The target is a transcriptional regulator of the ArsR family, or possibly one domain of it.

Target sequence: MKLKGEEIDRKILEYLEKIPFSATTEMIAKAIGVAWYSAQMHLHKLEKEGKVKFFRIGRQNQWILAGRIKNEVAMLWGNFSKKSLQKH

The binding site combines strand residues such as F55 and I57, loop residues such as P20, F21 and F80, and a helical stretch that includes I69, E72, V73, L76 and W77. The binder, a 93-residue minibinder, meets it with helices 1, 2 and 4.

Starting design: MPTFEENFKNDPEFQRVLDIALRKMRGGAQAAAAGGKPVTKKELREVFRSAMREVRKAKRKLKELGYPKEVIDRAGVRLEILAHLLVEELEKQ

All structures and outcomes here come from computer prediction, not from laboratory measurement. Each trial makes one substitution in the running best, which at first is the starting design.

## Trial 1: I81W

Problem: Binder I81, in helix 4, lies against target F21, F55 and I57. Is predicted binding gained or reduced with I81W?

Solution: Greatly reduced. Tryptophan keeps target F21 and F55 and reaches I64 and E72, but leaves I57. The binder shifts, and its F4, L82 and H84 lose their contacts. The large ring probably cannot fit without displacing its surroundings.

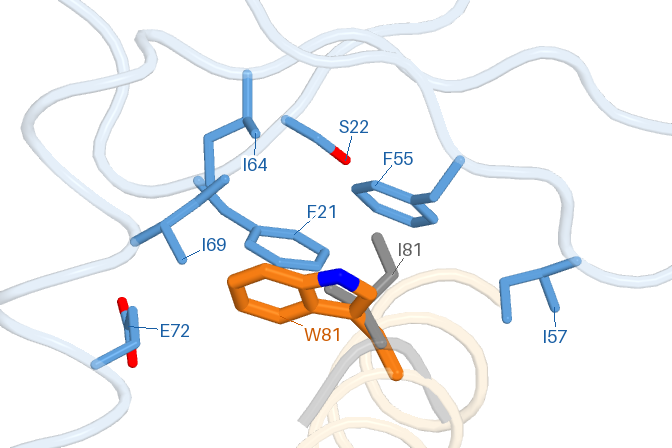
I81W near target F21, F55, I57, I64 and E72, with the old side chain gray, the new one orange and target residues blue. Dashes in these pictures mark polar contacts in a single prediction; the text counts only contacts that most of the models share.

## Trial 2: L82F

Problem: Binder L82, in helix 4, touches target F21. Should the L82F variant be expected to bind worse than the running best?

Solution: Yes, it is predicted to bind worse. Phenylalanine meets target L76 instead of F21. A rigid ring may suit this space less well than a branched aliphatic side chain.

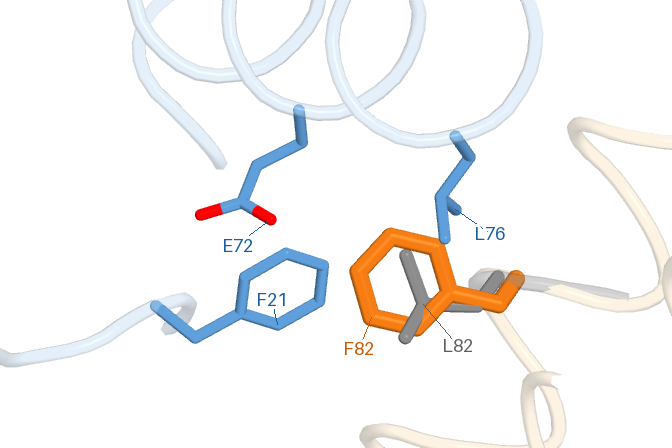
L82F with target F21, E72 and L76.

## Trial 3: L86I

Problem: Binder L86, in helix 4, rests on target L76 and W77. If the running best acquires L86I, which way does predicted binding move?

Solution: Probably nowhere; it stays about flat. Isoleucine reaches the same target residues, suggesting that this patch accepts either hydrophobic shape. The running best keeps leucine.

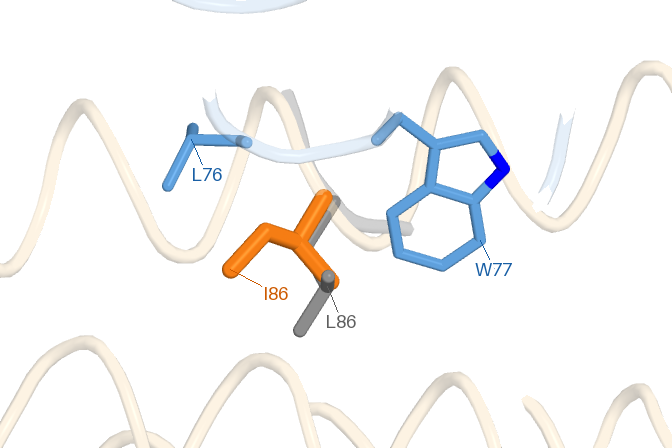
L86I beside target L76 and W77.

## Trial 4: I81L

Problem: Binder I81 nestles among target F21, F55 and I57. Does I81L raise or lower predicted binding?

Solution: It lowers it sharply. Leucine holds only target F55, although binder L82 picks up target E72. Leucine matches isoleucine in size but branches farther from the backbone, so shape appears to matter here as well as hydrophobicity.

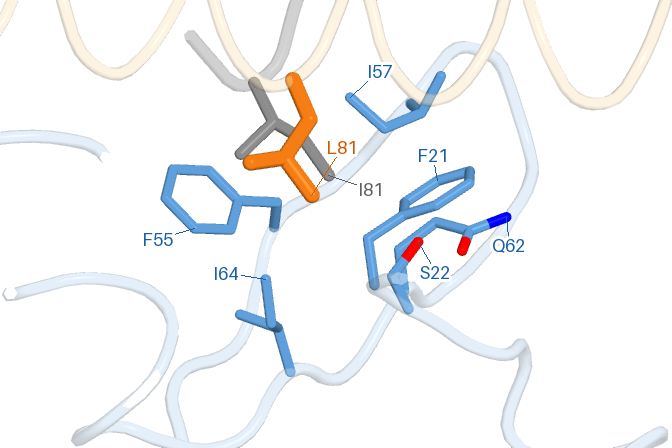
I81L among target F21, F55 and I57.

## Trial 5: V77Q

Problem: Binder V77, in helix 4, contacts target I57 and Q62. Is the V77Q variant predicted to bind worse than the running best?

Solution: Yes, far worse. Glutamine hydrogen-bonds to target Q60 and Q62 but gives up I57, and binder F8 loses target P20. Hydrogen bonds that compete with water probably cannot repay the loss of close nonpolar contact.

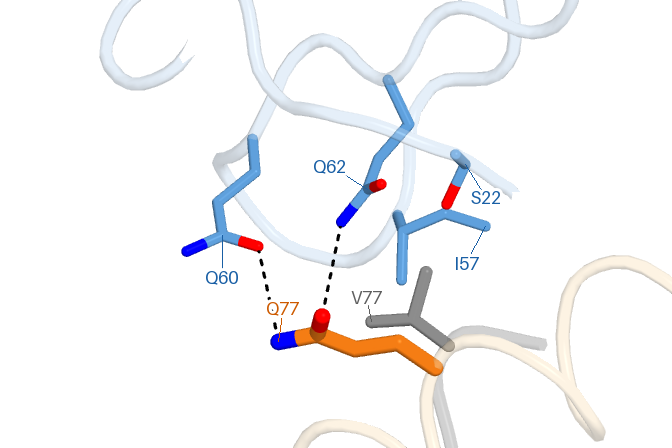
V77Q with target I57, Q60 and Q62.

## Trial 6: I81D

Problem: Suppose the running best acquires I81D, replacing the side chain that touches target F21, F55 and I57. Where does predicted binding go?

Solution: Steeply downward. No reliable bound arrangement emerges, so new contacts cannot be described. Stripping water from a negative charge to bury it among hydrophobic side chains is likely to be costly.

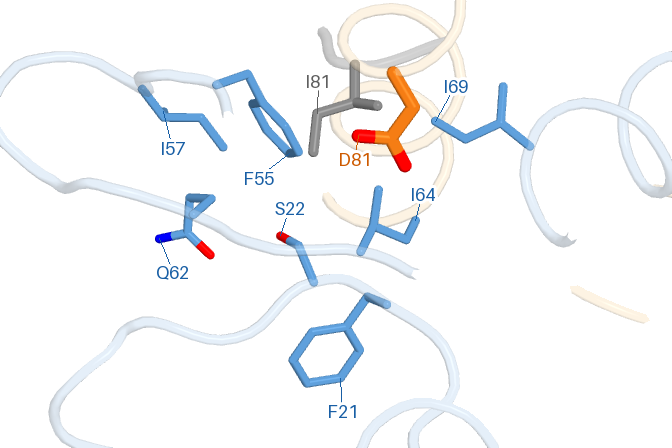
I81D near target F21, F55 and I57.

## Trial 7: I81N

Problem: Is computed binding gained or reduced when I81N puts a neutral amide in place of the binder isoleucine that meets target F21, F55 and I57?

Solution: Greatly reduced. Again the binder cannot be placed with confidence. Charge alone therefore seems not to explain the aspartate result, since an uncharged polar group also fares badly on this nonpolar surface.

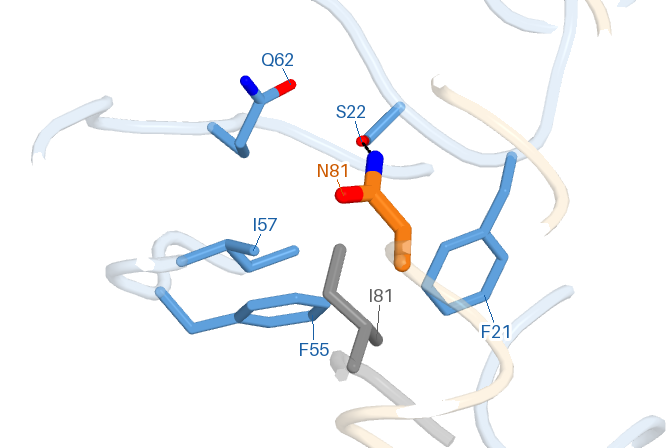
I81N beside target F21, F55 and I57.

## Trial 8: R78E

Problem: Binder R78, in helix 4, leans on target F21 and forms a salt bridge with target E72. Should we expect R78E to bind worse than the running best?

Solution: Yes, the prediction is much worse, and the binder's position becomes uncertain. Glutamate cannot form that salt bridge and would probably repel target E72. It also offers a shorter chain to lay against F21.

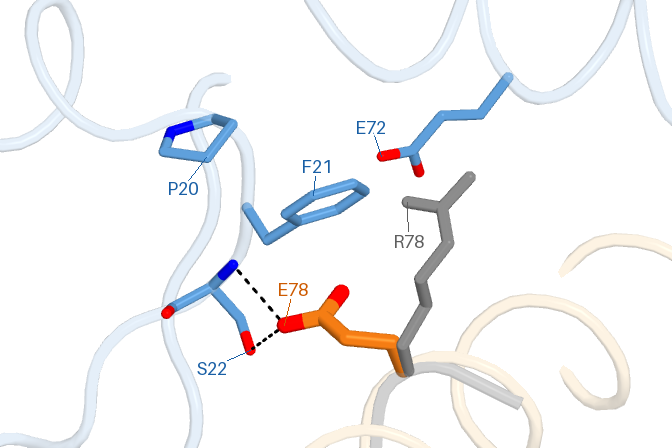
R78E with target F21 and E72.

## Trial 9: Q30I

Problem: Binder Q30, in helix 2, touches target F80. In which direction would Q30I move modelled binding?

Solution: Neither way; it stays about level. Isoleucine also touches target F80, and its greater hydrophobicity brings no evident benefit, perhaps because this spot is at the edge of the interface. Glutamine stays.

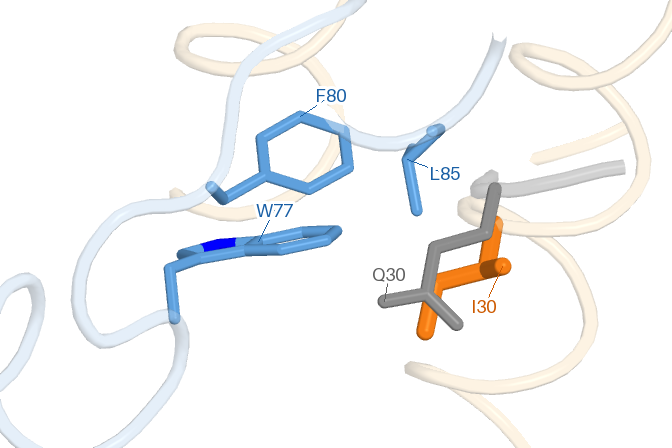
Q30I near target W77 and F80.

## Trial 10: E88Y

Problem: Binder E88, in helix 4, forms a salt bridge with target K53. Is predicted binding gained or reduced with E88Y?

Solution: Reduced. Tyrosine finds no consistent partner on the target. The likely cost is that a charge pair disappears and nothing takes its place.

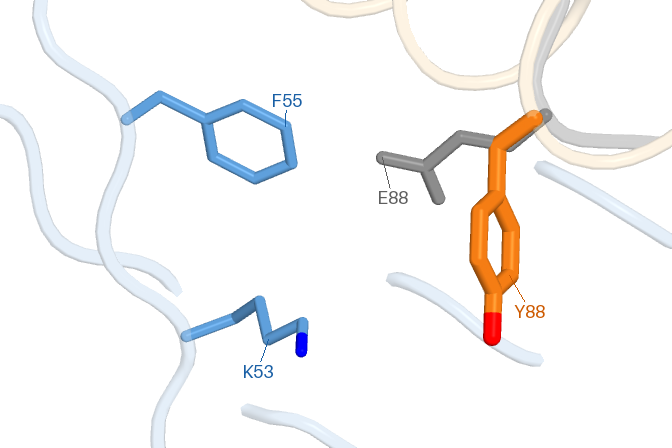
E88Y beside target K53 and F55.

## Trial 11: L82H

Problem: Binder L82 sits against target F21. Is the L82H variant expected to bind worse than the running best?

Solution: Yes, worse. Histidine keeps target F21 and adds a hydrogen bond to E72. Elsewhere, binder R26 gains target F80 while binder L85 loses target V73. Both rings tried here fall short, which suggests that leucine's shape is worth more than an added polar bond.

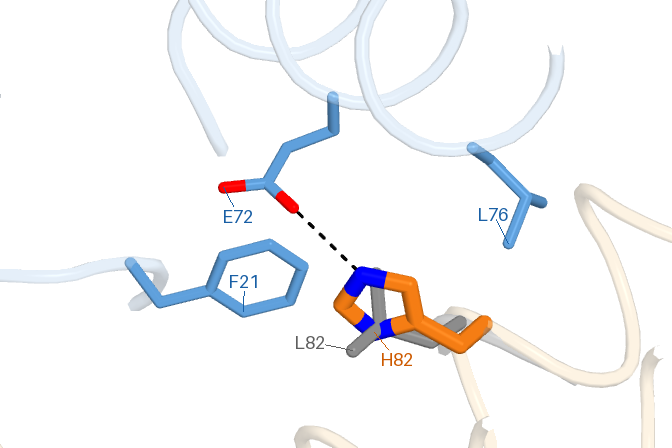
L82H with target F21, E72 and L76.

## Trial 12: F4Y

Problem: Binder F4, in helix 1, lies on target P20. If the running best acquires F4Y, which way does predicted binding move?

Solution: Upward, and F4Y joins the running best. Tyrosine still lies on target P20, while the contact with target L76 passes from binder L86 to L82. Aromatic rings stack well on proline, but both residues have one, so the contacts do not explain the gain.

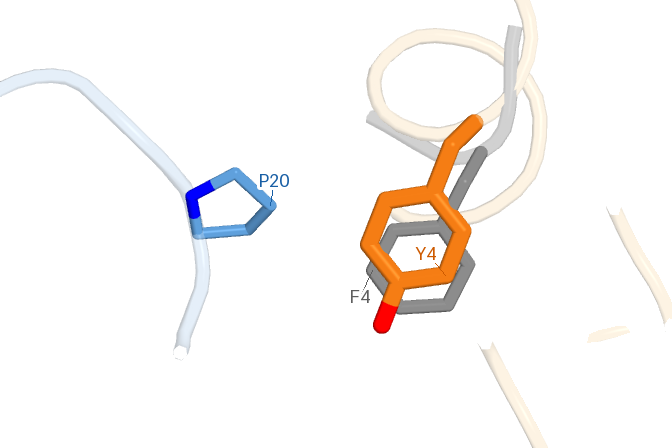
F4Y against target P20.

## Trial 13: I81W

Problem: With Y4 in place, binder I81 still contacts target F21, F55 and I57. Is predicted binding gained or reduced with I81W in this setting?

Solution: Greatly reduced, as before. Tryptophan keeps those partners, hydrogen-bonds to target S22 and spreads to others, including K53, W63, I64 and I69. Binder L82 loses target F21. So broad a reach probably reflects crowding rather than a good fit.

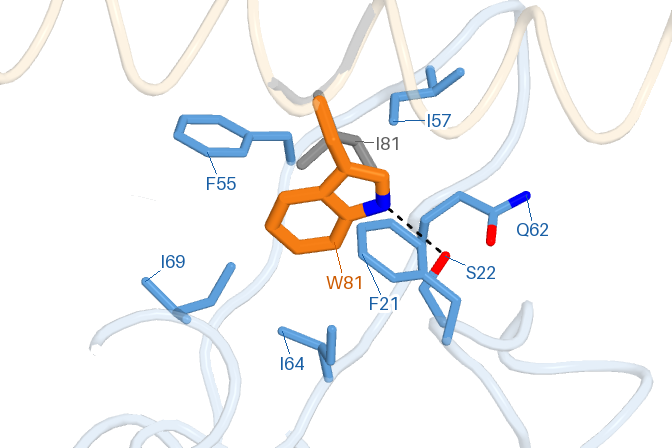
I81W among target F21, S22, F55, I57, I64 and I69.

## Trial 14: R26L

Problem: Binder R26, in helix 2, hydrogen-bonds to the backbone of target L76 and touches target W77. Should the R26L variant be predicted to bind worse than the running best?

Solution: Yes, worse. Leucine touches target L76 but loses both the hydrogen bond and W77, and binder L82 parts from target L76. Arginine probably suits this spot because it can donate a hydrogen bond to a free carbonyl near the end of the target helix.

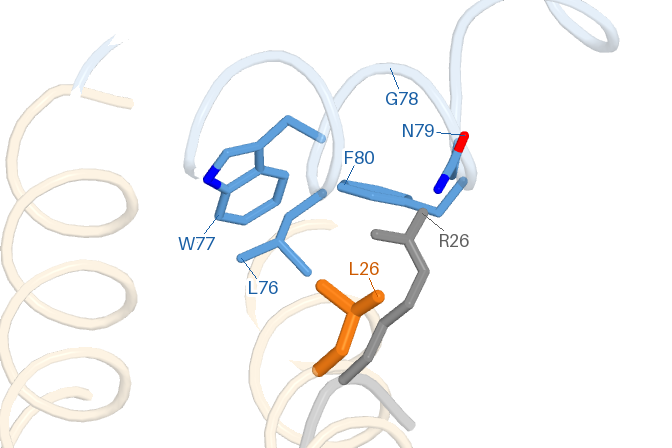
R26L near target L76, W77 and F80.

## Trial 15: L85K

Problem: Binder L85, in helix 4, contacts target F55 and I69. Which direction would computed binding take with L85K?

Solution: Upward, and L85K is carried forward alongside F4Y. Lysine keeps target F55 and I69 and adds V73. The backbone of binder L82 now hydrogen-bonds to target W77, and binder L86 reaches target F80. Meanwhile, binder A33 leaves target F80, binder H84 leaves target F55, and the salt bridge from binder E88 to target K53 disappears, so that bridge seems dispensable here. Lysine's long carbon chain may supply the nonpolar contact while its charged tip stays in water.

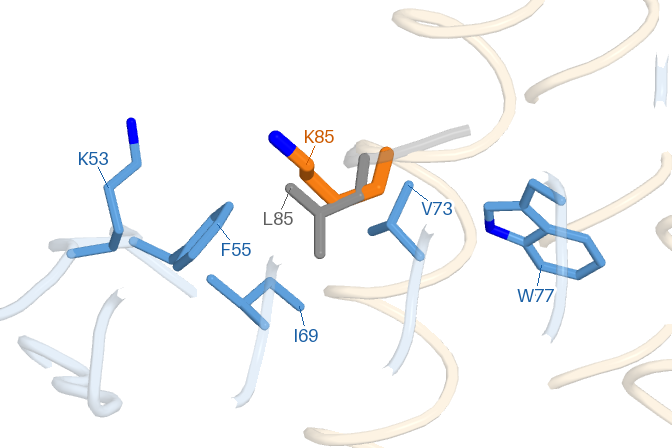
L85K with target F55, I69 and V73.

## Trial 16: I81V

Problem: In the new running best, binder I81 again touches target F21, F55 and I57. Does I81V strengthen or weaken predicted binding?

Solution: It weakens it, though less severely than the other substitutions here. Valine keeps the same partners, and contact with target F80 passes from binder L86 to A33. Valine branches as isoleucine does but is one carbon shorter, so it probably fills the space less completely.

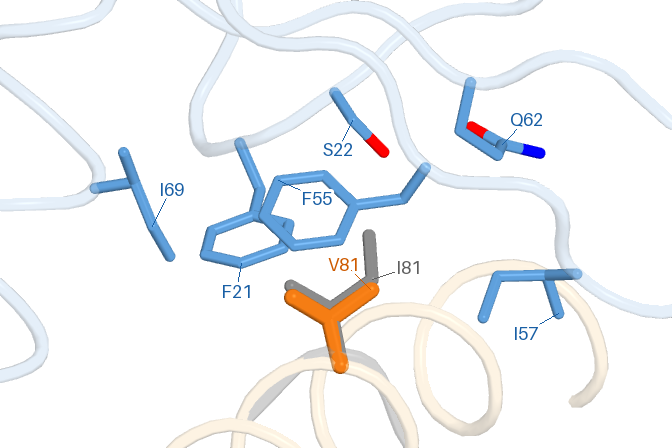
I81V among target F21, F55 and I57.

## Trial 17: R78H

Problem: Binder R78 touches target F21 and pairs its charge with target E72. Is R78H expected to bind worse than the running best?

Solution: Yes, far worse. Histidine touches target F21 and hydrogen-bonds to E72, but the binder moves. Its Y4 and F8 leave target P20, and its I81 leaves target F21. Binder F14 now meets target F21, while binder K9 reaches target P20 and comes near the like charge of target R68. Taken with R78E, this suggests that the position needs arginine's reach and positive charge.

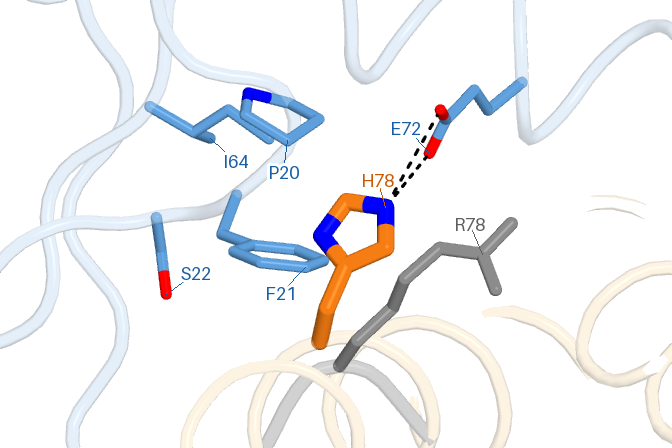
R78H with target P20, F21 and E72.

## Trial 18: Y4L

Problem: Binder Y4 rests on target P20. If the running best acquires Y4L, where does predicted binding go?

Solution: Downward. Leucine still touches target P20, but it probably covers the proline less well than a flat aromatic ring does.

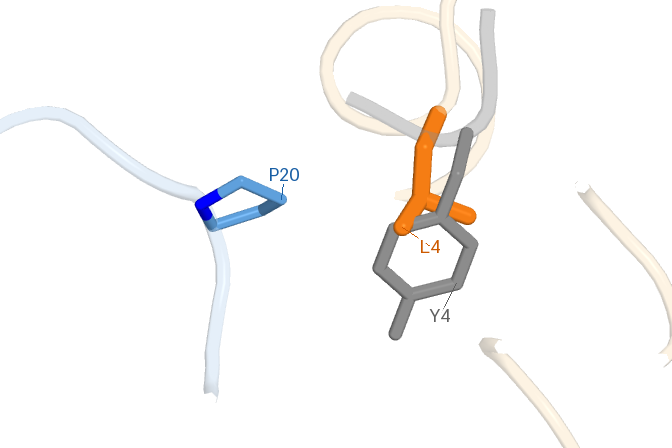
Y4L beside target P20.

## The resulting design

The best design overall carries F4Y and L85K. It is predicted to bind better than the starting design, and its interface is modelled with confidence.

Final design: MPTYEENFKNDPEFQRVLDIALRKMRGGAQAAAAGGKPVTKKELREVFRSAMREVRKAKRKLKELGYPKEVIDRAGVRLEILAHKLVEELEKQ

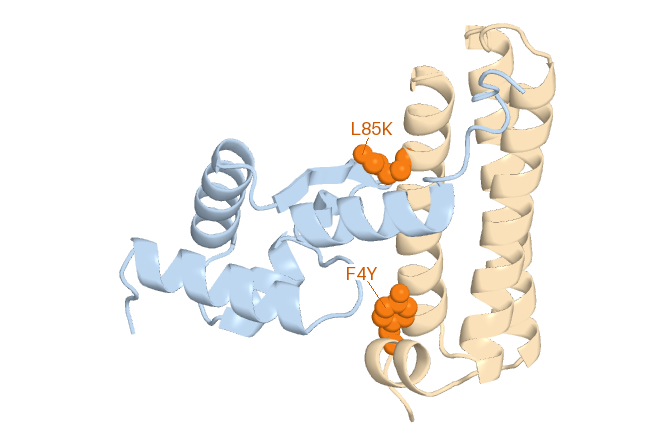
The whole final complex, with the target pale blue, the binder pale orange and the side chains that differ from the start as orange spheres.

## What this target wants

The predictions favor an interface centered on binder helix 4. Position 81 needs isoleucine against target F21, F55 and I57, with larger, smaller, differently branched and polar replacements all faring worse. Position 78 favors arginine, spanning target F21 and E72. Valine at 77 suits target I57 better than glutamine does, and leucine at 82 does better than either ring tried. At 85, lysine outperforms leucine along target F55, I69 and V73.

On the binder's other helices, the predictions favor an aromatic ring at 4, preferably tyrosine, over target P20, and arginine at 26 to reach the backbone of target L76. Binder positions 30 and 86 tolerate isoleucine without gain.

The changes to avoid, by these predictions, are reshaping position 81, reversing or removing the charge at 78, replacing the glutamate at 88 with tyrosine, and trading a close nonpolar fit for extra hydrogen bonds.